# Minibinder design against the bacterial chemotaxis protein CheW

Target, purine-binding chemotaxis protein CheW: MSITAFKARSAVGKGNRDLLFVSFKLGEDDYGVEVADVHGIYHGLPIIPNPDAPSFIEGDVQLAGRRIPVVNLRRFAGMADPAKESGTRWILMVNNSSGPVGLEVDRVIEVLRLTPQNLQDPDEHRKSPVHDYVVAVASHNGQSMFLPDISRLVNDAIP

Starting binder: SELIEKAMEVIKEKYEEEIKEIKDPEEFKKELEKLKNEFFKRLEKNGIDLSEYSEEQLKDALLLMKFVLYKKFFEQQQ

All structures and binding outcomes here are computed predictions, and none comes from an assay.

## The binder's second and third helices

Trial 1 makes three changes in helix 3: D60E, F67K and Y70L. The short version: likely worse binding. Neither the starting binder nor this variant docks in a reliable position, so contacts cannot explain the difference. The starting binder remains the parent sequence.

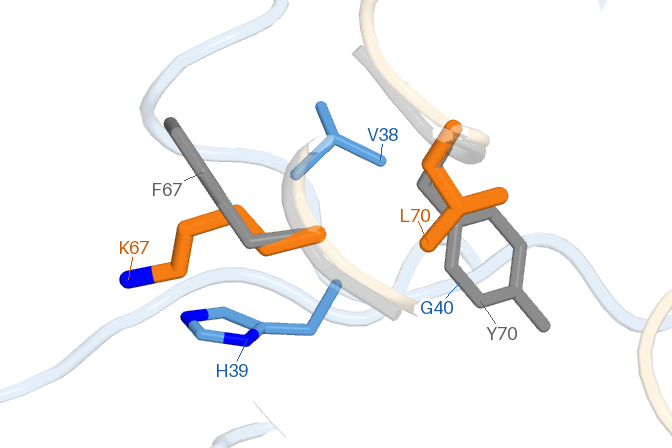
F67K and Y70L near target V38, H39 and G40, with the old binder overlaid on the new pose, old side chains in gray, new ones in orange and target residues in blue. Dashes in these pictures mark polar contacts in a single prediction; the description keeps to bonds found in a majority of the models.

Trial 2 combines F67P and Q76N. Evaluating the pair suggests poorer binding, and both are dropped. Again there is no dependable pose to interpret, although a proline in the middle of helix 3 would be expected to disrupt it.

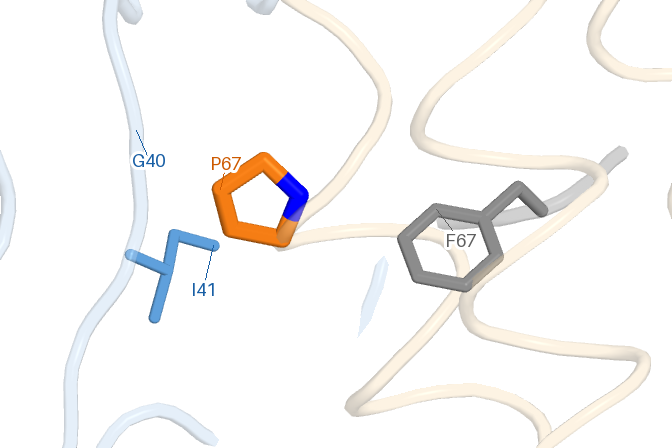
F67P near target G40 and I41, with the old binder overlaid on the new pose.

Trial 3 pairs K29W in helix 2 with D60A in helix 3. The predicted effect is strongly affinity-enhancing. A defined pose appears, with binder W29 against target R113 and binder A60 against target W90. An aromatic ring can lie along an arginine, while alanine may approach a tryptophan more easily than a charged aspartate does. Neither change can be credited alone, and both enter the parent sequence.

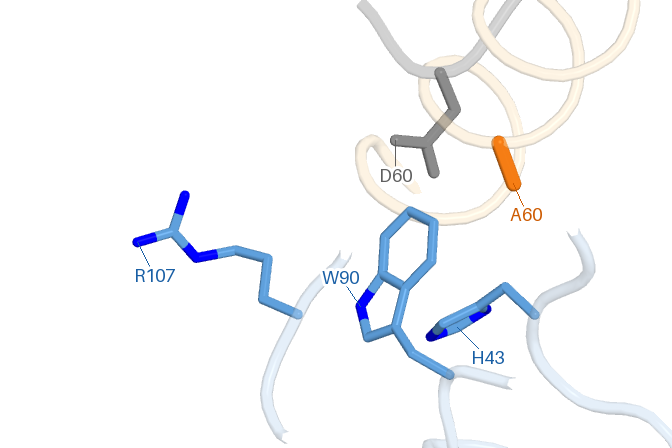
D60A with target H43, W90 and R107.

## The middle of helix 3

In trial 4, K66Y and F67R yield a binder predicted to grip the target less firmly than the parent sequence. Binder K66 forms a salt bridge with target E110, which tyrosine trades for packing on target L20 and V111. Binder F67 covers target V35 and the stretch from V38 to I41, whereas arginine packs only on V35 and hydrogen-bonds to the backbone of V35 and V38.

The pose shifts, adding some contacts but pulling binder A60 and L63 off target W90. The new contacts seem not to repay the lost salt bridge and nonpolar packing, and the changes are discarded.

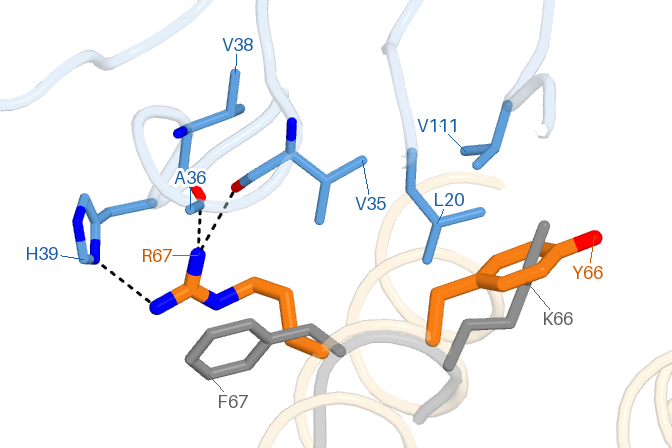
F67R and K66Y among target L20, V35, V38, H39 and V111, with the old binder overlaid on the new pose.

In trial 5, F67L alone greatly strengthens predicted binding. Leucine keeps phenylalanine's contacts with target V35, V38, G40 and I41, giving up only H39. Elsewhere, binder A60 gains target Y42 and binder L63 loses target W90. A smaller, still hydrophobic side chain probably fits this patch better and lets the helix settle. L67 is carried forward.

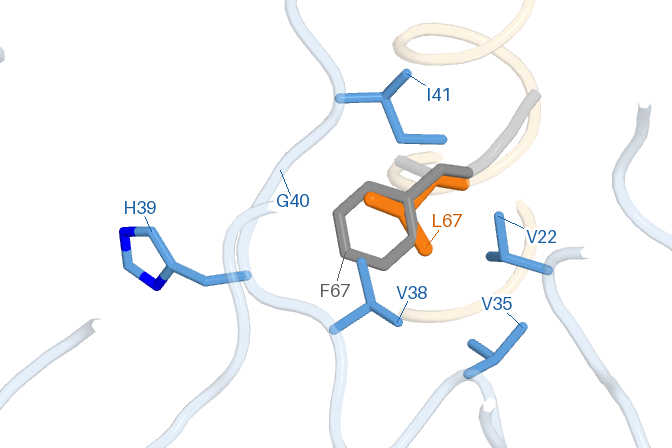
F67L beside target V35, V38, H39, G40 and I41.

## Contacts along helices 2 and 3

Trial 6 introduces E26A, W29K and A60K, which appear in the predictions to compromise binding severely. In the parent sequence, E26 pairs with target R113, though it also sits near the like-charged target D18. Binder W29 rests on target L20 and R113, and binder A60 on target Y42, H43 and W90. The variant has no reliable pose and is set aside. Lost contacts with R113 or crowding by lysine at position 60 could each be responsible.

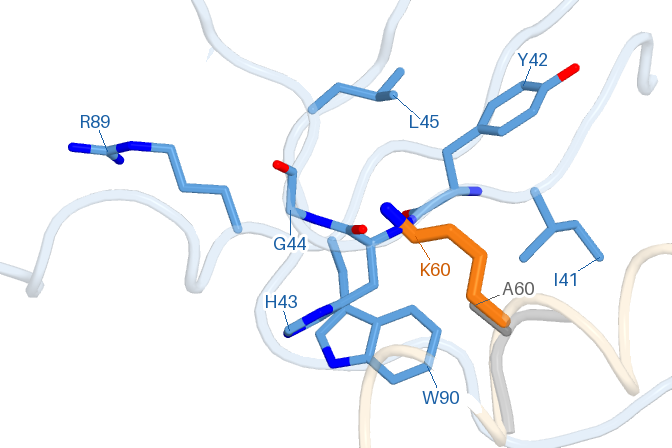
A60K near target Y42, H43 and W90, with the variant overlaid on the earlier design's pose.

Trial 7 tests E56T, early in helix 3. In short, binding is likely worse. Binder E56 lies against target H43 and W90, but threonine meets target L20 and V35 in a different pose. The short, branched side chain may support the original arrangement less well, though the move obscures any local cause. E56 stays.

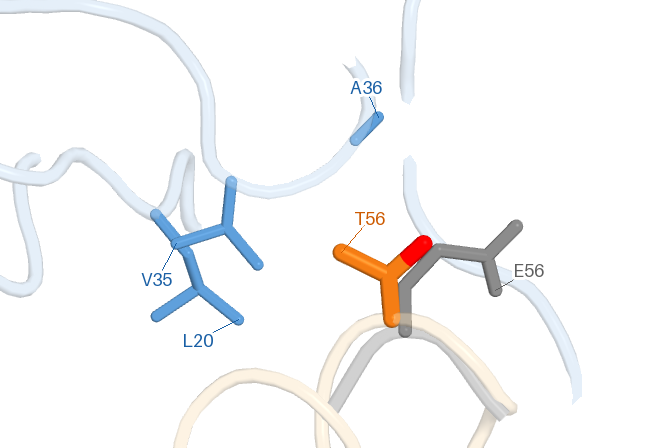
E56T near target L20, V35 and A36, with the old binder overlaid on the new pose.

Trial 8 combines W29F and L35M in helix 2 with F74D late in helix 3. Modelling them suggests better binding. Binder F29 keeps the contact with target R113 but not L20, and position 35 has no persistent target contact before or after. Binder D74 still packs on target L20, as phenylalanine did, and adds a salt bridge to target R17. That charge pair is a plausible source of the gain, but it is not tested alone. All three changes join the parent sequence.

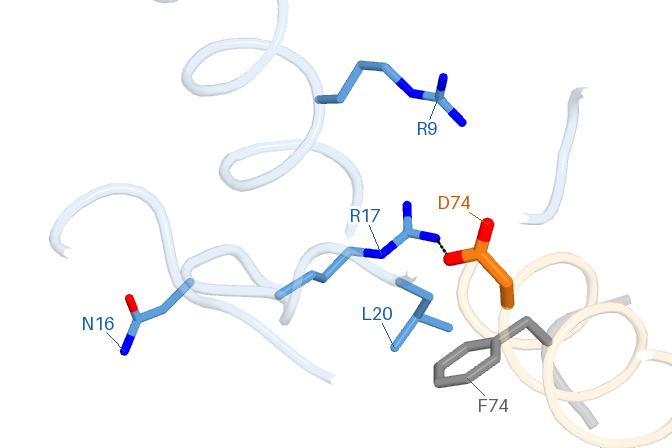
F74D with target R9, N16, R17 and L20.

## The ends of helix 3 and the binder's termini

Trial 9 makes I4M in helix 1, K71M in helix 3 and Q78L at the C-terminus. The set is predicted to be strongly affinity-reducing and is not kept. Binder M4 touches target Y42 as isoleucine did, and position 78 moves from grazing target R17 to packing on target V12. Binder Q77 gains a backbone hydrogen bond with target K14, while binder A60 loses target Y42.

The clearest chemical loss is at binder K71, which hydrogen-bonds to the backbone of target V35 and V38. Methionine keeps the packing on V35 but cannot donate those bonds, which may explain much of the decline.

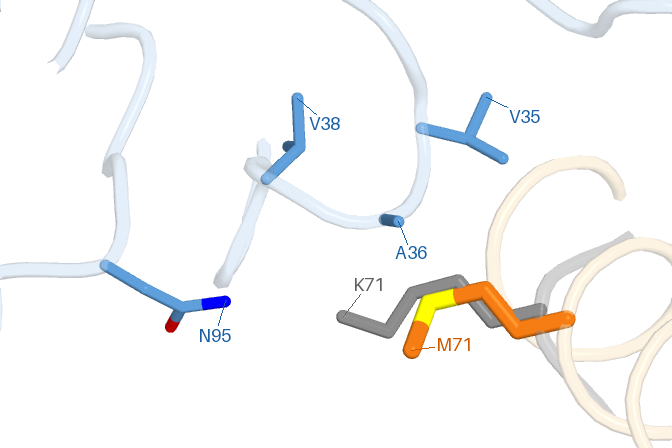
K71M beside target V35, A36, V38 and N95.

In trial 10, E56R and Q57E give a binder expected to hold the target about as firmly as the parent sequence. The pose is different: position 56 leaves target H43 and W90 to hydrogen-bond with the backbone of target D18. Position 57 swaps a slight touch on target H43 for one on L20. This says little about which side chains suit the original site, and neither change is adopted.

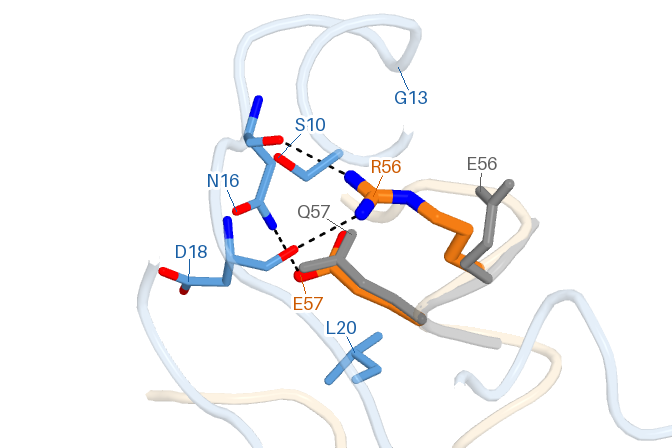
E56R and Q57E near target N16, D18 and L20, with the old binder overlaid on the new pose.

In trial 11, A61I leaves predicted binding essentially unchanged. Although next to binder A60, position 61 makes no lasting target contact as either residue, so the extra bulk presumably has nothing on the target to press against. A61 is retained.

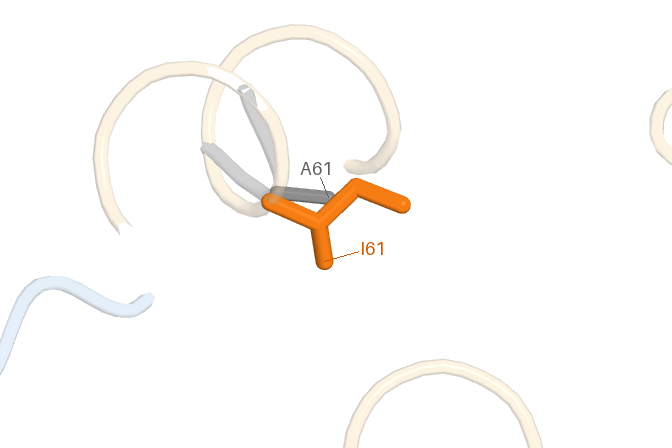
A61I, with no target residue close enough to draw.

## The face of helix 3 and its surroundings

Trial 12 brings together L67Q, K71H and D74P, which the calculations indicate badly compromise binding. No dependable pose remains. Glutamine makes position 67 polar where leucine packs on target V35, V38, G40 and I41. Histidine may not reach the target backbone that K71 bonds to, and proline removes D74's charge pairing with target R17 while likely straining the helix. Any of these could contribute, and all are rejected.

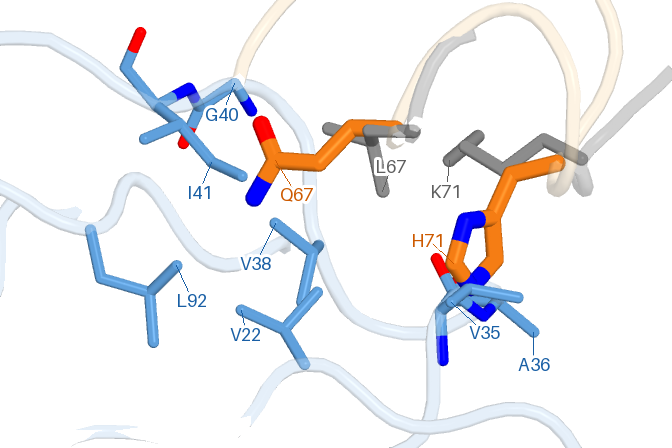
K71H and L67Q near target V35, V38, G40 and I41, with the variant overlaid on the earlier design's pose.

Trial 13 pairs A60N with L67E. The short version: likely much worse binding. The variant again lacks a trustworthy pose and is dropped. Asparagine adds polar bulk where alanine meets target Y42, H43 and W90, and glutamate puts a charge where leucine covers the patch around target V38 and I41. Both plausibly make these surfaces costlier to bury.

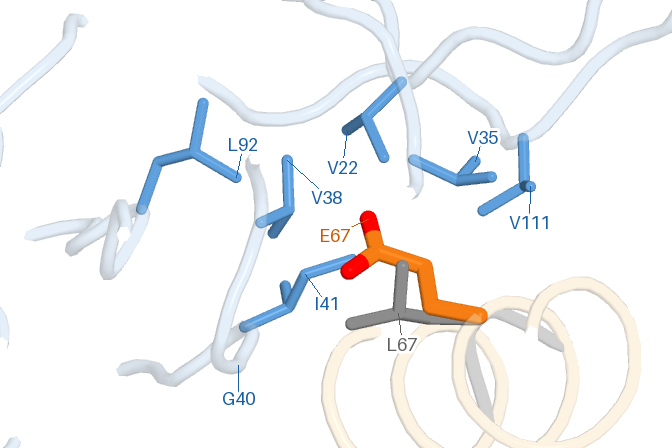
L67E near target V22, V35, V38, G40 and I41, with the variant overlaid on the earlier design's pose.

Trial 14 makes E16A in helix 1. The computed result suggests about the same binding. Neither side chain keeps up a contact with the target, which fits the neutral outcome, and the parent sequence keeps E16.

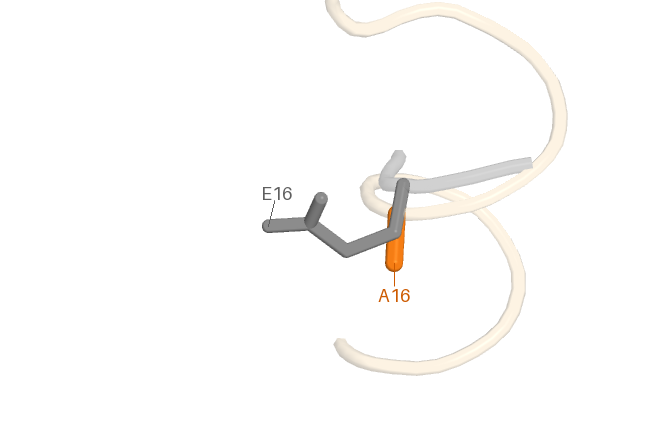
E16A, with no target residue near enough to show.

Trial 15 combines E56M and A60V, together predicted to be affinity-reducing. Methionine preserves glutamate's contacts with target H43 and W90, but valine touches only W90, where alanine also reaches target Y42 and H43. Binder F73 gains target L20, yet binder I4, K59 and L63 lose target Y42, W90 and I41, respectively. The branched valine may hold the helix away from the surface. Neither change is kept.

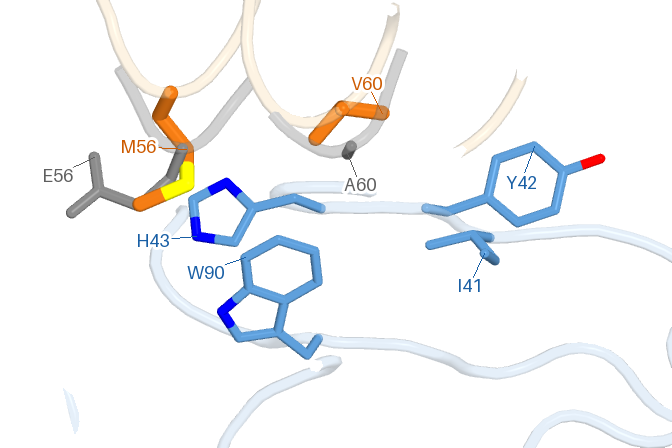
A60V and E56M with target I41, Y42, H43 and W90.

In trial 16, E26Q, E56I and A60V produce a binder predicted to grip far less firmly than the parent sequence. It docks differently. Position 26 loses its salt bridge to target R113 and only brushes target P46. Binder I56 and V60 leave the target's H43 and W90 surface, the former for A36 and the latter for V35 and V111. Both the lost charge pair and the branched side chains may disfavor the original pose, and the changes are discarded.

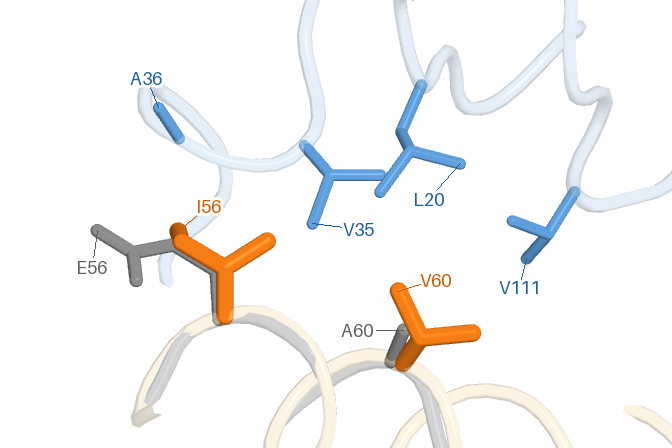
A60V and E56I near target L20, V35, A36 and V111, with the old binder overlaid on the new pose.

In trial 17, Q57N, Y70F and D74W leave modelled binding about where it is. Binder N57 hydrogen-bonds to target H43 and its backbone, where glutamine makes only glancing contact. Binder F70 keeps tyrosine's packing on target L20 and V111 but loses L112. Binder W74 replaces the salt bridge to target R17 with packing on that residue, and still touches L20. Gains and losses may cancel, and the parent sequence stands.

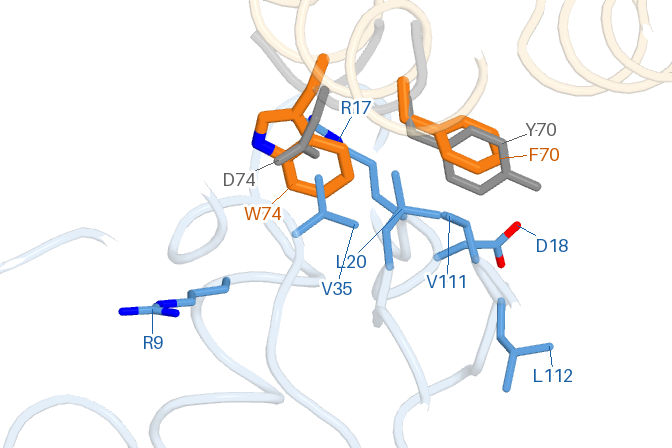
Y70F and D74W among target R17, L20, V111 and L112.

## What the predictions favor against CheW

The best design comes from trial 8 and differs from the start by K29F, L35M, D60A, F67L and F74D. It has a confident modelled interface and is predicted to bind far better than the starting binder.

Final binder: SELIEKAMEVIKEKYEEEIKEIKDPEEFFKELEKMKNEFFKRLEKNGIDLSEYSEEQLKAALLLMKLVLYKKFDEQQQ

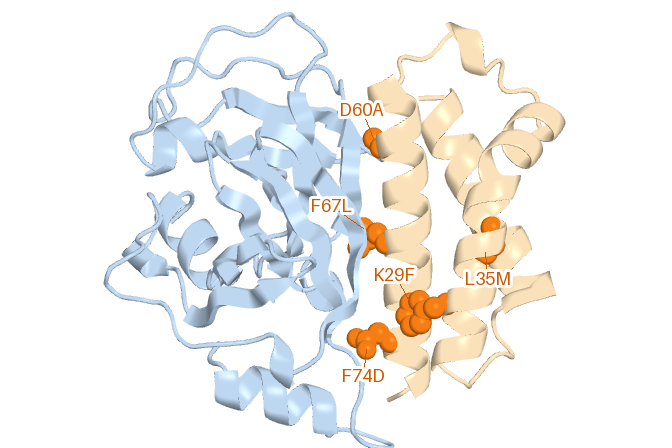
The whole final complex, with the target in pale blue, the binder in pale orange and side chains that differ from the start as orange spheres.

The predictions favor an interface carried by binder helix 3. The firmest evidence is for leucine at position 67, against target V35, V38, G40 and I41. Position 60 appears to need something as small as alanine against target Y42, H43 and W90. Binder L63 packs between these sites on target I41, W90, V108 and E110, while binder Y70 covers target L20, V111 and L112, and binder I4 touches target Y42.

Around that core, the models favor lysine at 66 for target E110 and at 71 for the target backbone at V35 and V38. Glutamate at 26 and an aromatic ring at 29 engage target R113. Aspartate at 74 pairs with target R17, though a variant containing tryptophan there does about as well. These preferences rest on combined changes and are less certain.

The predictions argue against polar or charged residues at 67, larger side chains at 60, proline in helix 3, and threonine at 56 in place of the glutamate that lies on target H43 and W90. The changes tested at 16 and 61, which make no steady contact, offer no predicted gain.